Nanobody replacements against a phage head-tail adapter protein

The target is the phage head-tail adapter protein from Lactobacillales: MNITINDLNQRISFAEERTLVDEYGTPYGKEYVEFGSAWAHVSNLHGDEYYSALGLSLEKELKFTIRYRDDISEDTAITFRDNVYNITFIDNIRYRNRFMELRASLRGG

The starting nanobody, numbered sequentially along its chain, is: QVQLVESGGGLVQAGGSLRLSCAASRSDDTFNTRGWYRQAPGKQRELVADIFSNGRTFYADSVKGRFTIARDNAKNTAYLQMNSLKPEDTAVYYCNAKVISGGVRTLWGQGTQVTVSS

Every structure and binding outcome described here is computed, not measured.

1. With F52H/V104H, computed binding goes down sharply. In the starting nanobody, F52 in CDR2 lies against target E34, F35 and G36, while V104 in CDR3 rests on target T79 and D82 and makes a backbone hydrogen bond with D82. The mutant has no reliable pose. Histidine may be too polar for either site, but the two effects cannot be separated.

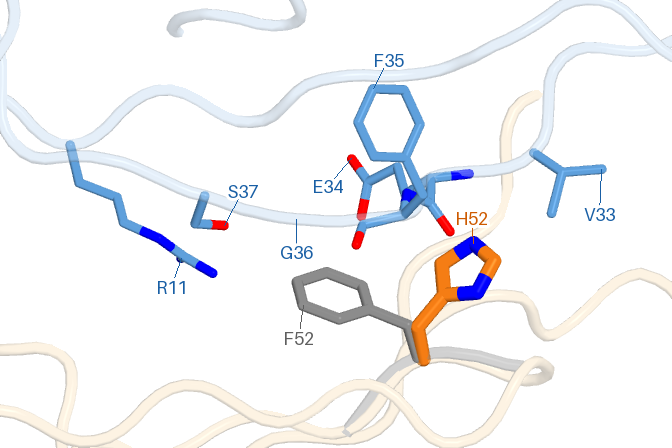
F52H laid onto the earlier pose, with the old side chain gray, the new one orange, and target R11 and V33 to S37 blue. Only one of the repeated predictions is pictured each time, with dashes for its possible hydrogen bonds; the text goes by what most predictions agree on, which may be fewer bonds.

2. N54T underperforms the starting design in silico. N54 in CDR2 only grazes target F35, yet with threonine the nanobody cannot be placed with confidence. So slight a contact does not explain the loss, and the starting sequence remains the working design.

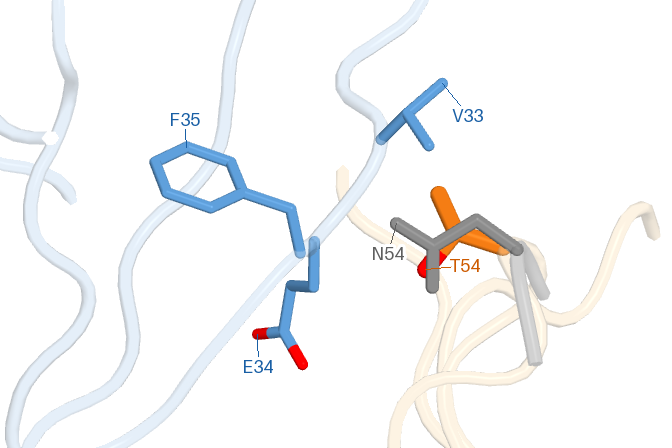
N54T beside target V33, E34 and F35.

3. S101R/T106R raises computed binding and becomes the working design. Neither original CDR3 residue touches the target consistently, whereas R101 forms a salt bridge with target E31 and R106 with target D82. Elsewhere, a backbone hydrogen bond to target Y32 passes from binder N32 to I100, and binder V104 loses its bond to D82. The new charge pairs plausibly outweigh the proximity of R106 to the target's positive R11, though neither replacement is tested alone.

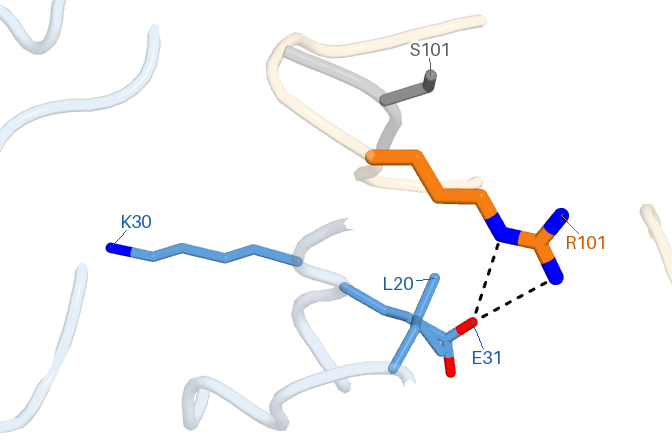
S101R with target L20, K30 and E31.

4. S53R sends computed binding far below that of the working design. The CDR2 serine just brushes target V33 and E34. Arginine leans on V33 and gains a salt bridge with target E31, but also approaches target R18. Repulsion there, or crowding near binder R101, may cost more than the bridge returns.

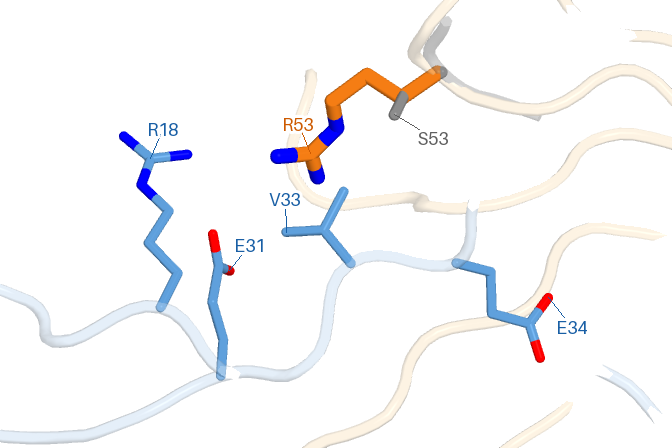
S53R among target R18, E31, V33 and E34.

5. The F52T mutant underperforms badly in silico. Phenylalanine spans the target strand from E34 to G36, and with threonine no dependable pose emerges. A short, branched side chain probably cannot cover the stretch that a flat ring does.

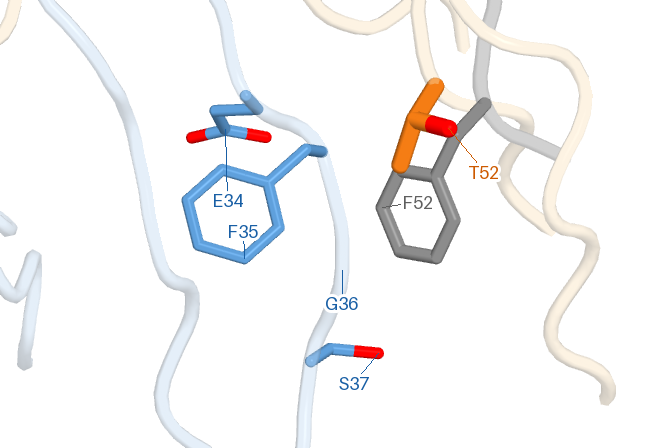
F52T next to target E34, F35, G36 and S37.

6. Computed binding drops steeply with T33H. In the working design, this CDR1 threonine donates a hydrogen bond to target E34. Histidine can also be a donor, but the mutant's placement is uncertain, suggesting that the ring does not fit where the small side chain does.

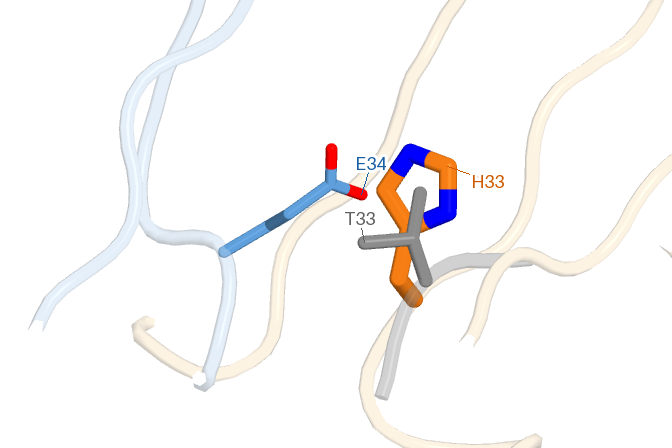
T33H and target E34.

7. T33Y also falls far short of the working design in silico. Tyrosine keeps a hydroxyl but carries it much farther from the backbone, probably too far to reproduce threonine's bond to target E34. There is no trustworthy pose in which to check this.

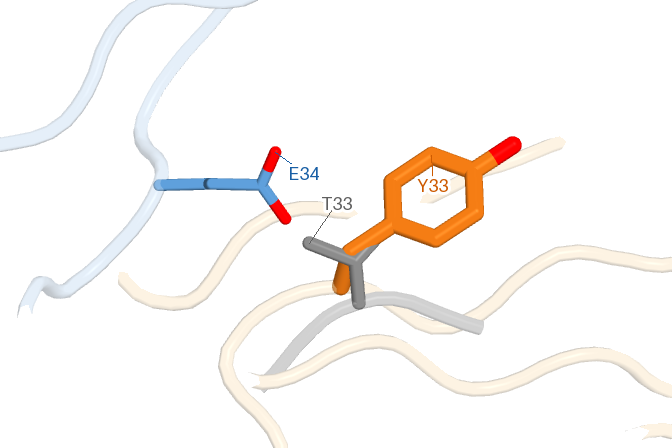
T33Y shown with target E34.

8. G102L/R106N lowers computed binding greatly. Binder G102 skims target V84, R107 and G109, while binder R106 pairs with target D82, and the mutant finds no convincing position. Asparagine gives up the charge needed for that salt bridge, and leucine may crowd or stiffen CDR3. Either could be responsible.

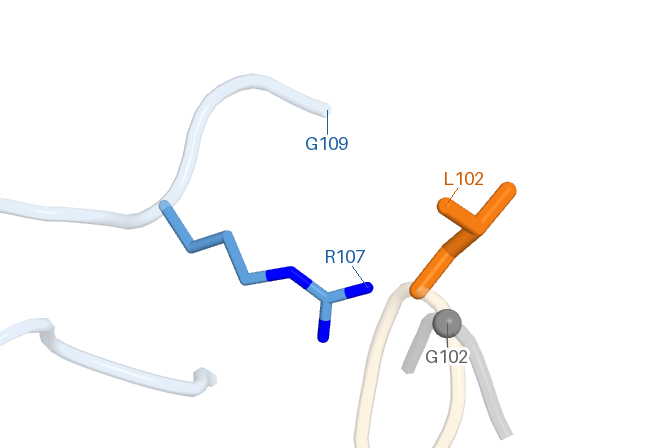
G102L near target R107 and G109.

9. For N54L/V104S, computed binding goes down by a wide margin. In the current working design, N54 lies against target F35 and hydrogen bonds to its backbone, and V104 sits on target T79 and D82. Leucine's side chain cannot make that bond, and serine offers less nonpolar surface. With the mutant's pose unresolved, both remain possible causes.

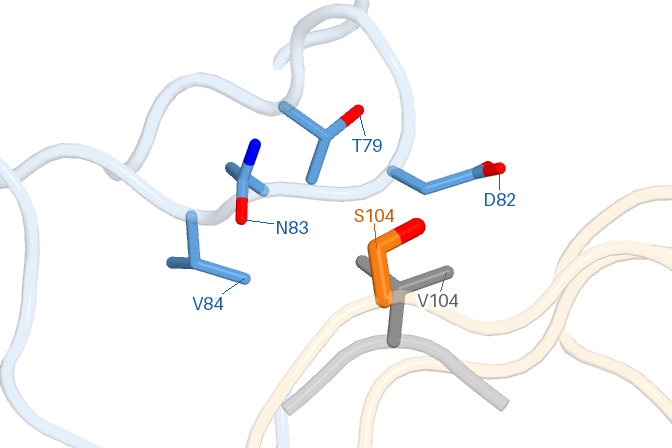
V104S beside target T79, D82, N83 and V84.

10. T33P underperforms heavily in silico. Proline removes the hydroxyl that bonds to target E34 and restricts the binder's backbone. Either effect might explain why no well-defined complex is predicted.

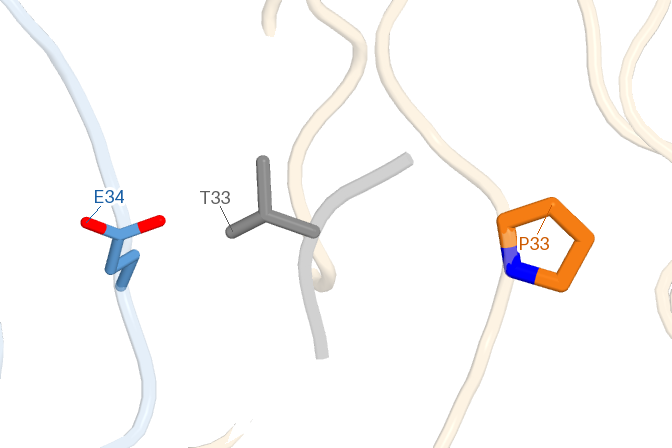
T33P laid onto the earlier pose, with target E34.

11. D50Q/V104K brings a large fall in computed binding. D50 in CDR2 forms a salt bridge with target R11, which neutral glutamine cannot preserve. Lysine puts a long, charged chain where valine meets target T79 and D82. It might in principle pair with D82, but the mutant has no reliable pose, and the loss cannot be assigned to one replacement.

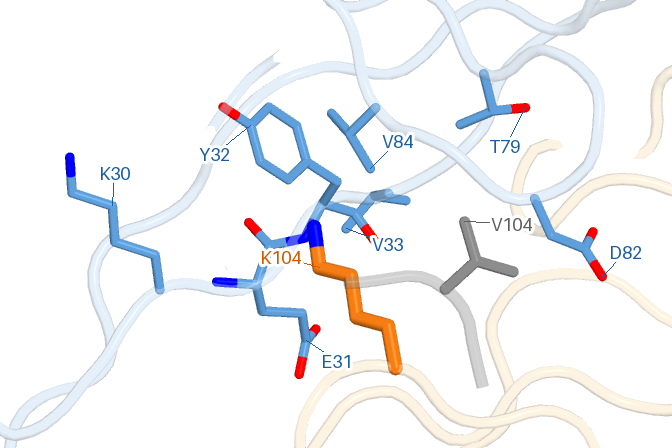
V104K laid onto the earlier pose, with target residues including Y32, T79, D82 and V84.

12. F52Y/V99Q outperforms the working design in silico, and both replacements are carried forward. Tyrosine keeps the ring against target E34, F35 and G36 and adds hydrogen bonds to target R11 and S37. Position 99 in CDR3 makes no lasting contact as either residue. Meanwhile, binder D29 gains a salt bridge and a backbone hydrogen bond with target R18, binder T30 meets target E31, and binder R101 loses its bridge to E31. The new hydroxyl is an attractive explanation, but an indirect effect of Q99 is also possible.

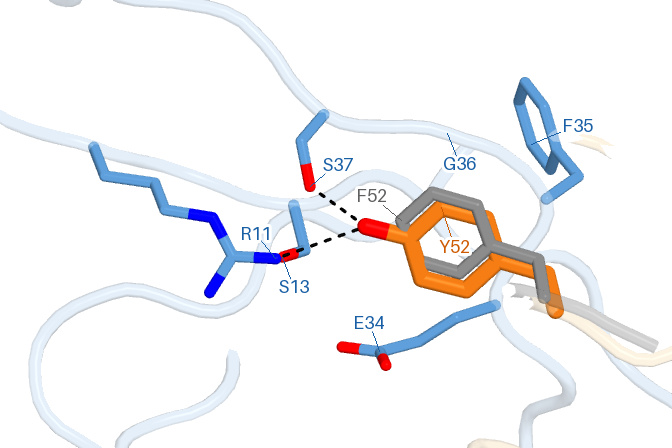
F52Y with target R11, S13 and E34 to S37.

13. With S53D/V104L, computed binding is much lower. Binder S53 has only glancing contact with target V33 and E34, and binder V104 rests on target T79 and D82. The mutant cannot be placed reliably. Aspartate could be repelled by target E31 and E34, or leucine could be too large for valine's place.

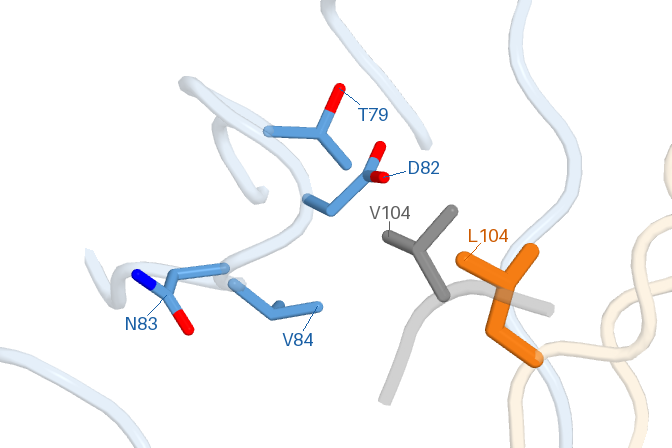
V104L laid onto the earlier pose, near target T79, D82, N83 and V84.

14. Computed binding goes up with R56N, which joins the working design. The CDR2 arginine forms a salt bridge with target D71 but sits close to target R69. Asparagine leaves both and hydrogen bonds to the backbone of target F35. A short, neutral side chain seems to suit this spot better than a charge with mixed neighbours, even though binder D29 loses its salt bridge to target R18.

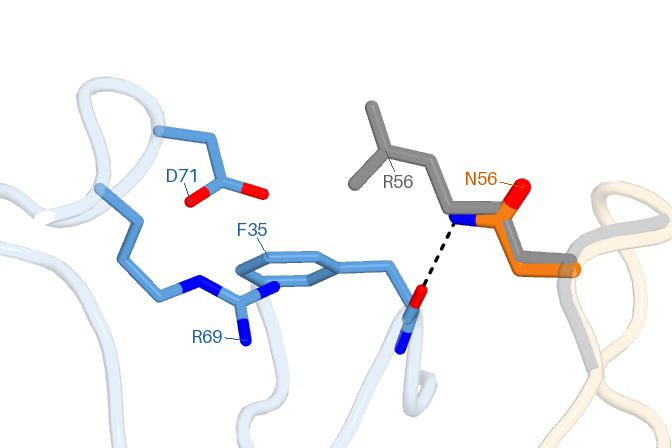
R56N with target F35, R69 and D71.

15. Y52H/G102M underperforms severely in silico. Binder Y52 covers target E34 to G36 and bonds to R11 and S37, whereas binder G102 hardly reaches target V84. No clear pose is predicted for the mutant. The loss fits a need for a larger ring at 52, although added bulk at 102 could also account for it.

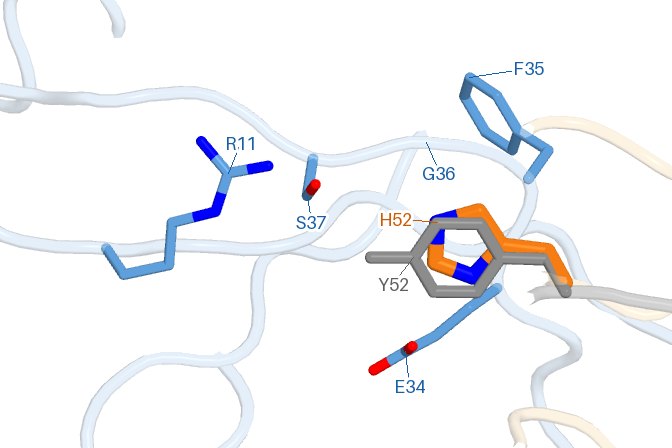
Y52H beside target R11 and E34 to S37.

16. K98Y cuts computed binding drastically. In the working design, this CDR3 lysine lies along target E34, forms a salt bridge with it and hydrogen bonds to target T79. Tyrosine leaves the complex poorly defined, probably because a rigid, neutral ring cannot stand in for a flexible, positive chain.

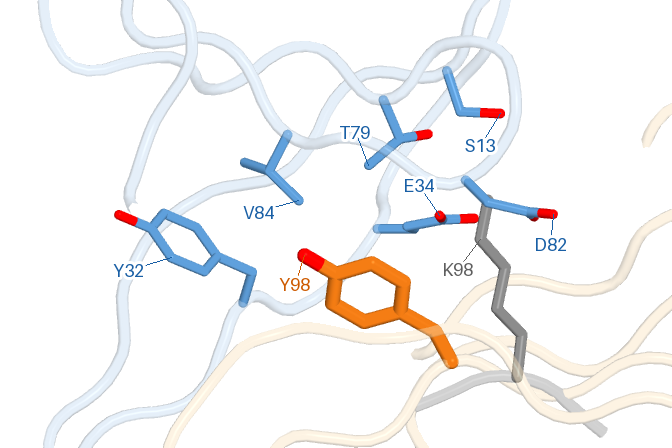
K98Y among target residues including Y32, E34, T79 and D82.

17. N32S/Y52F leaves computed binding essentially unchanged and is not adopted. In CDR1, N32 rests on target V33, while serine only brushes V33 and E34. Phenylalanine at 52 loses the hydrogen bonds to target R11 and S37 but covers E34 through S37. Unless the two replacements offset each other, the ring appears to matter more than its hydroxyl.

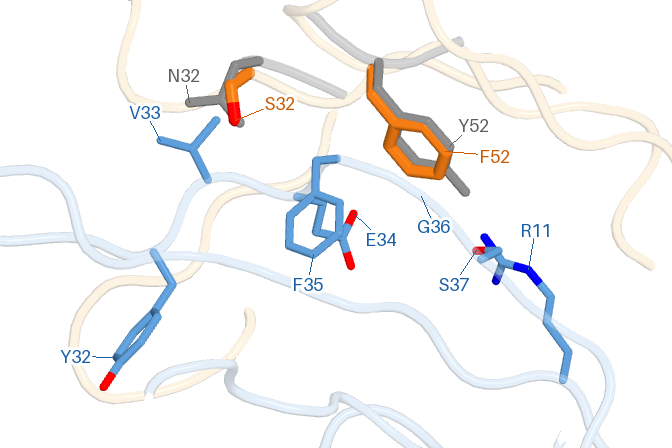
Y52F and N32S with target R11 and Y32 to S37.

18. T33N/G103A underperforms in silico, so the working design stands. Asparagine keeps a hydrogen bond to target E34 but loses threonine's close fit against it, while binder position 103 grazes target V84 as either residue. Binder K98 also loses its bond to target T79, and binder R101 its contact with target L20. Either replacement could cause this loosening.

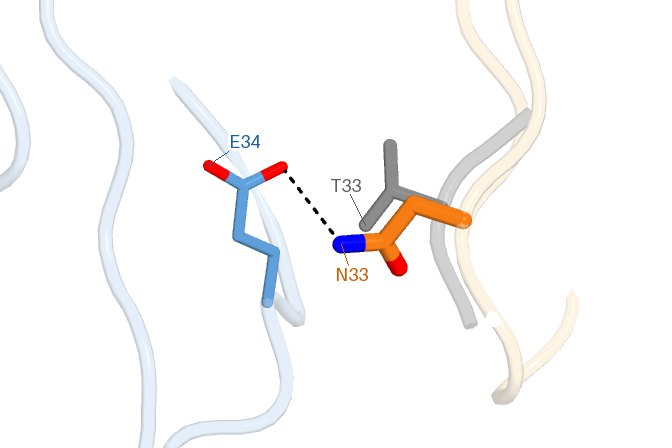
T33N next to target E34.

The best design overall carries F52Y/R56N/V99Q/S101R/T106R. It far outperforms the starting nanobody in silico, and its interface is predicted with moderate confidence.

Its sequence is: QVQLVESGGGLVQAGGSLRLSCAASRSDDTFNTRGWYRQAPGKQRELVADIYSNGNTFYADSVKGRFTIARDNAKNTAYLQMNSLKPEDTAVYYCNAKQIRGGVRRLWGQGTQVTVSS

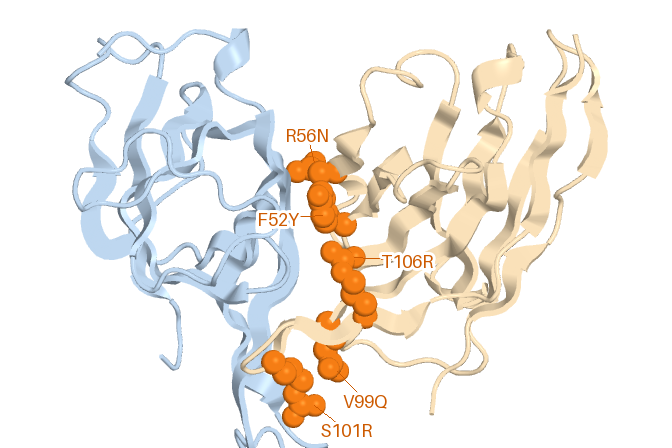
The whole final complex, with the target pale blue, the binder pale orange and the side chains that differ from the start as orange spheres.

The predictions favor a binder that follows the target strand from E31 to S37 closely. At binder position 52, that means tyrosine or phenylalanine lying across target E34 to G36. Target E34 is best met by a compact threonine at binder 33 and a lysine at 98, and the backbone of target F35 by asparagines at binder 54 and 56. Binder I100 contacts target Y32, E34 and T79, and binder F58 contacts target R11, S37 and W39, though neither is varied here.

Around that strand, the favored design pairs binder D50 with target R11 and binder R106 with target D82. It also keeps binder V104 against D82 and binder R101 against target L20 and E31. These preferences are less certain, because each rests on double replacements.

The predictions argue against rings or proline at binder 33, threonine at 52 or 54, arginine at 53 and tyrosine at 98. Histidine at 52, aspartate at 53 and bulky residues at 102 are suspect too, although they appear only alongside other replacements. A salt bridge alone is no reason to choose a residue: at both 53 and 56, a smaller neutral side chain outperforms in silico an arginine that makes one while sitting near a target arginine.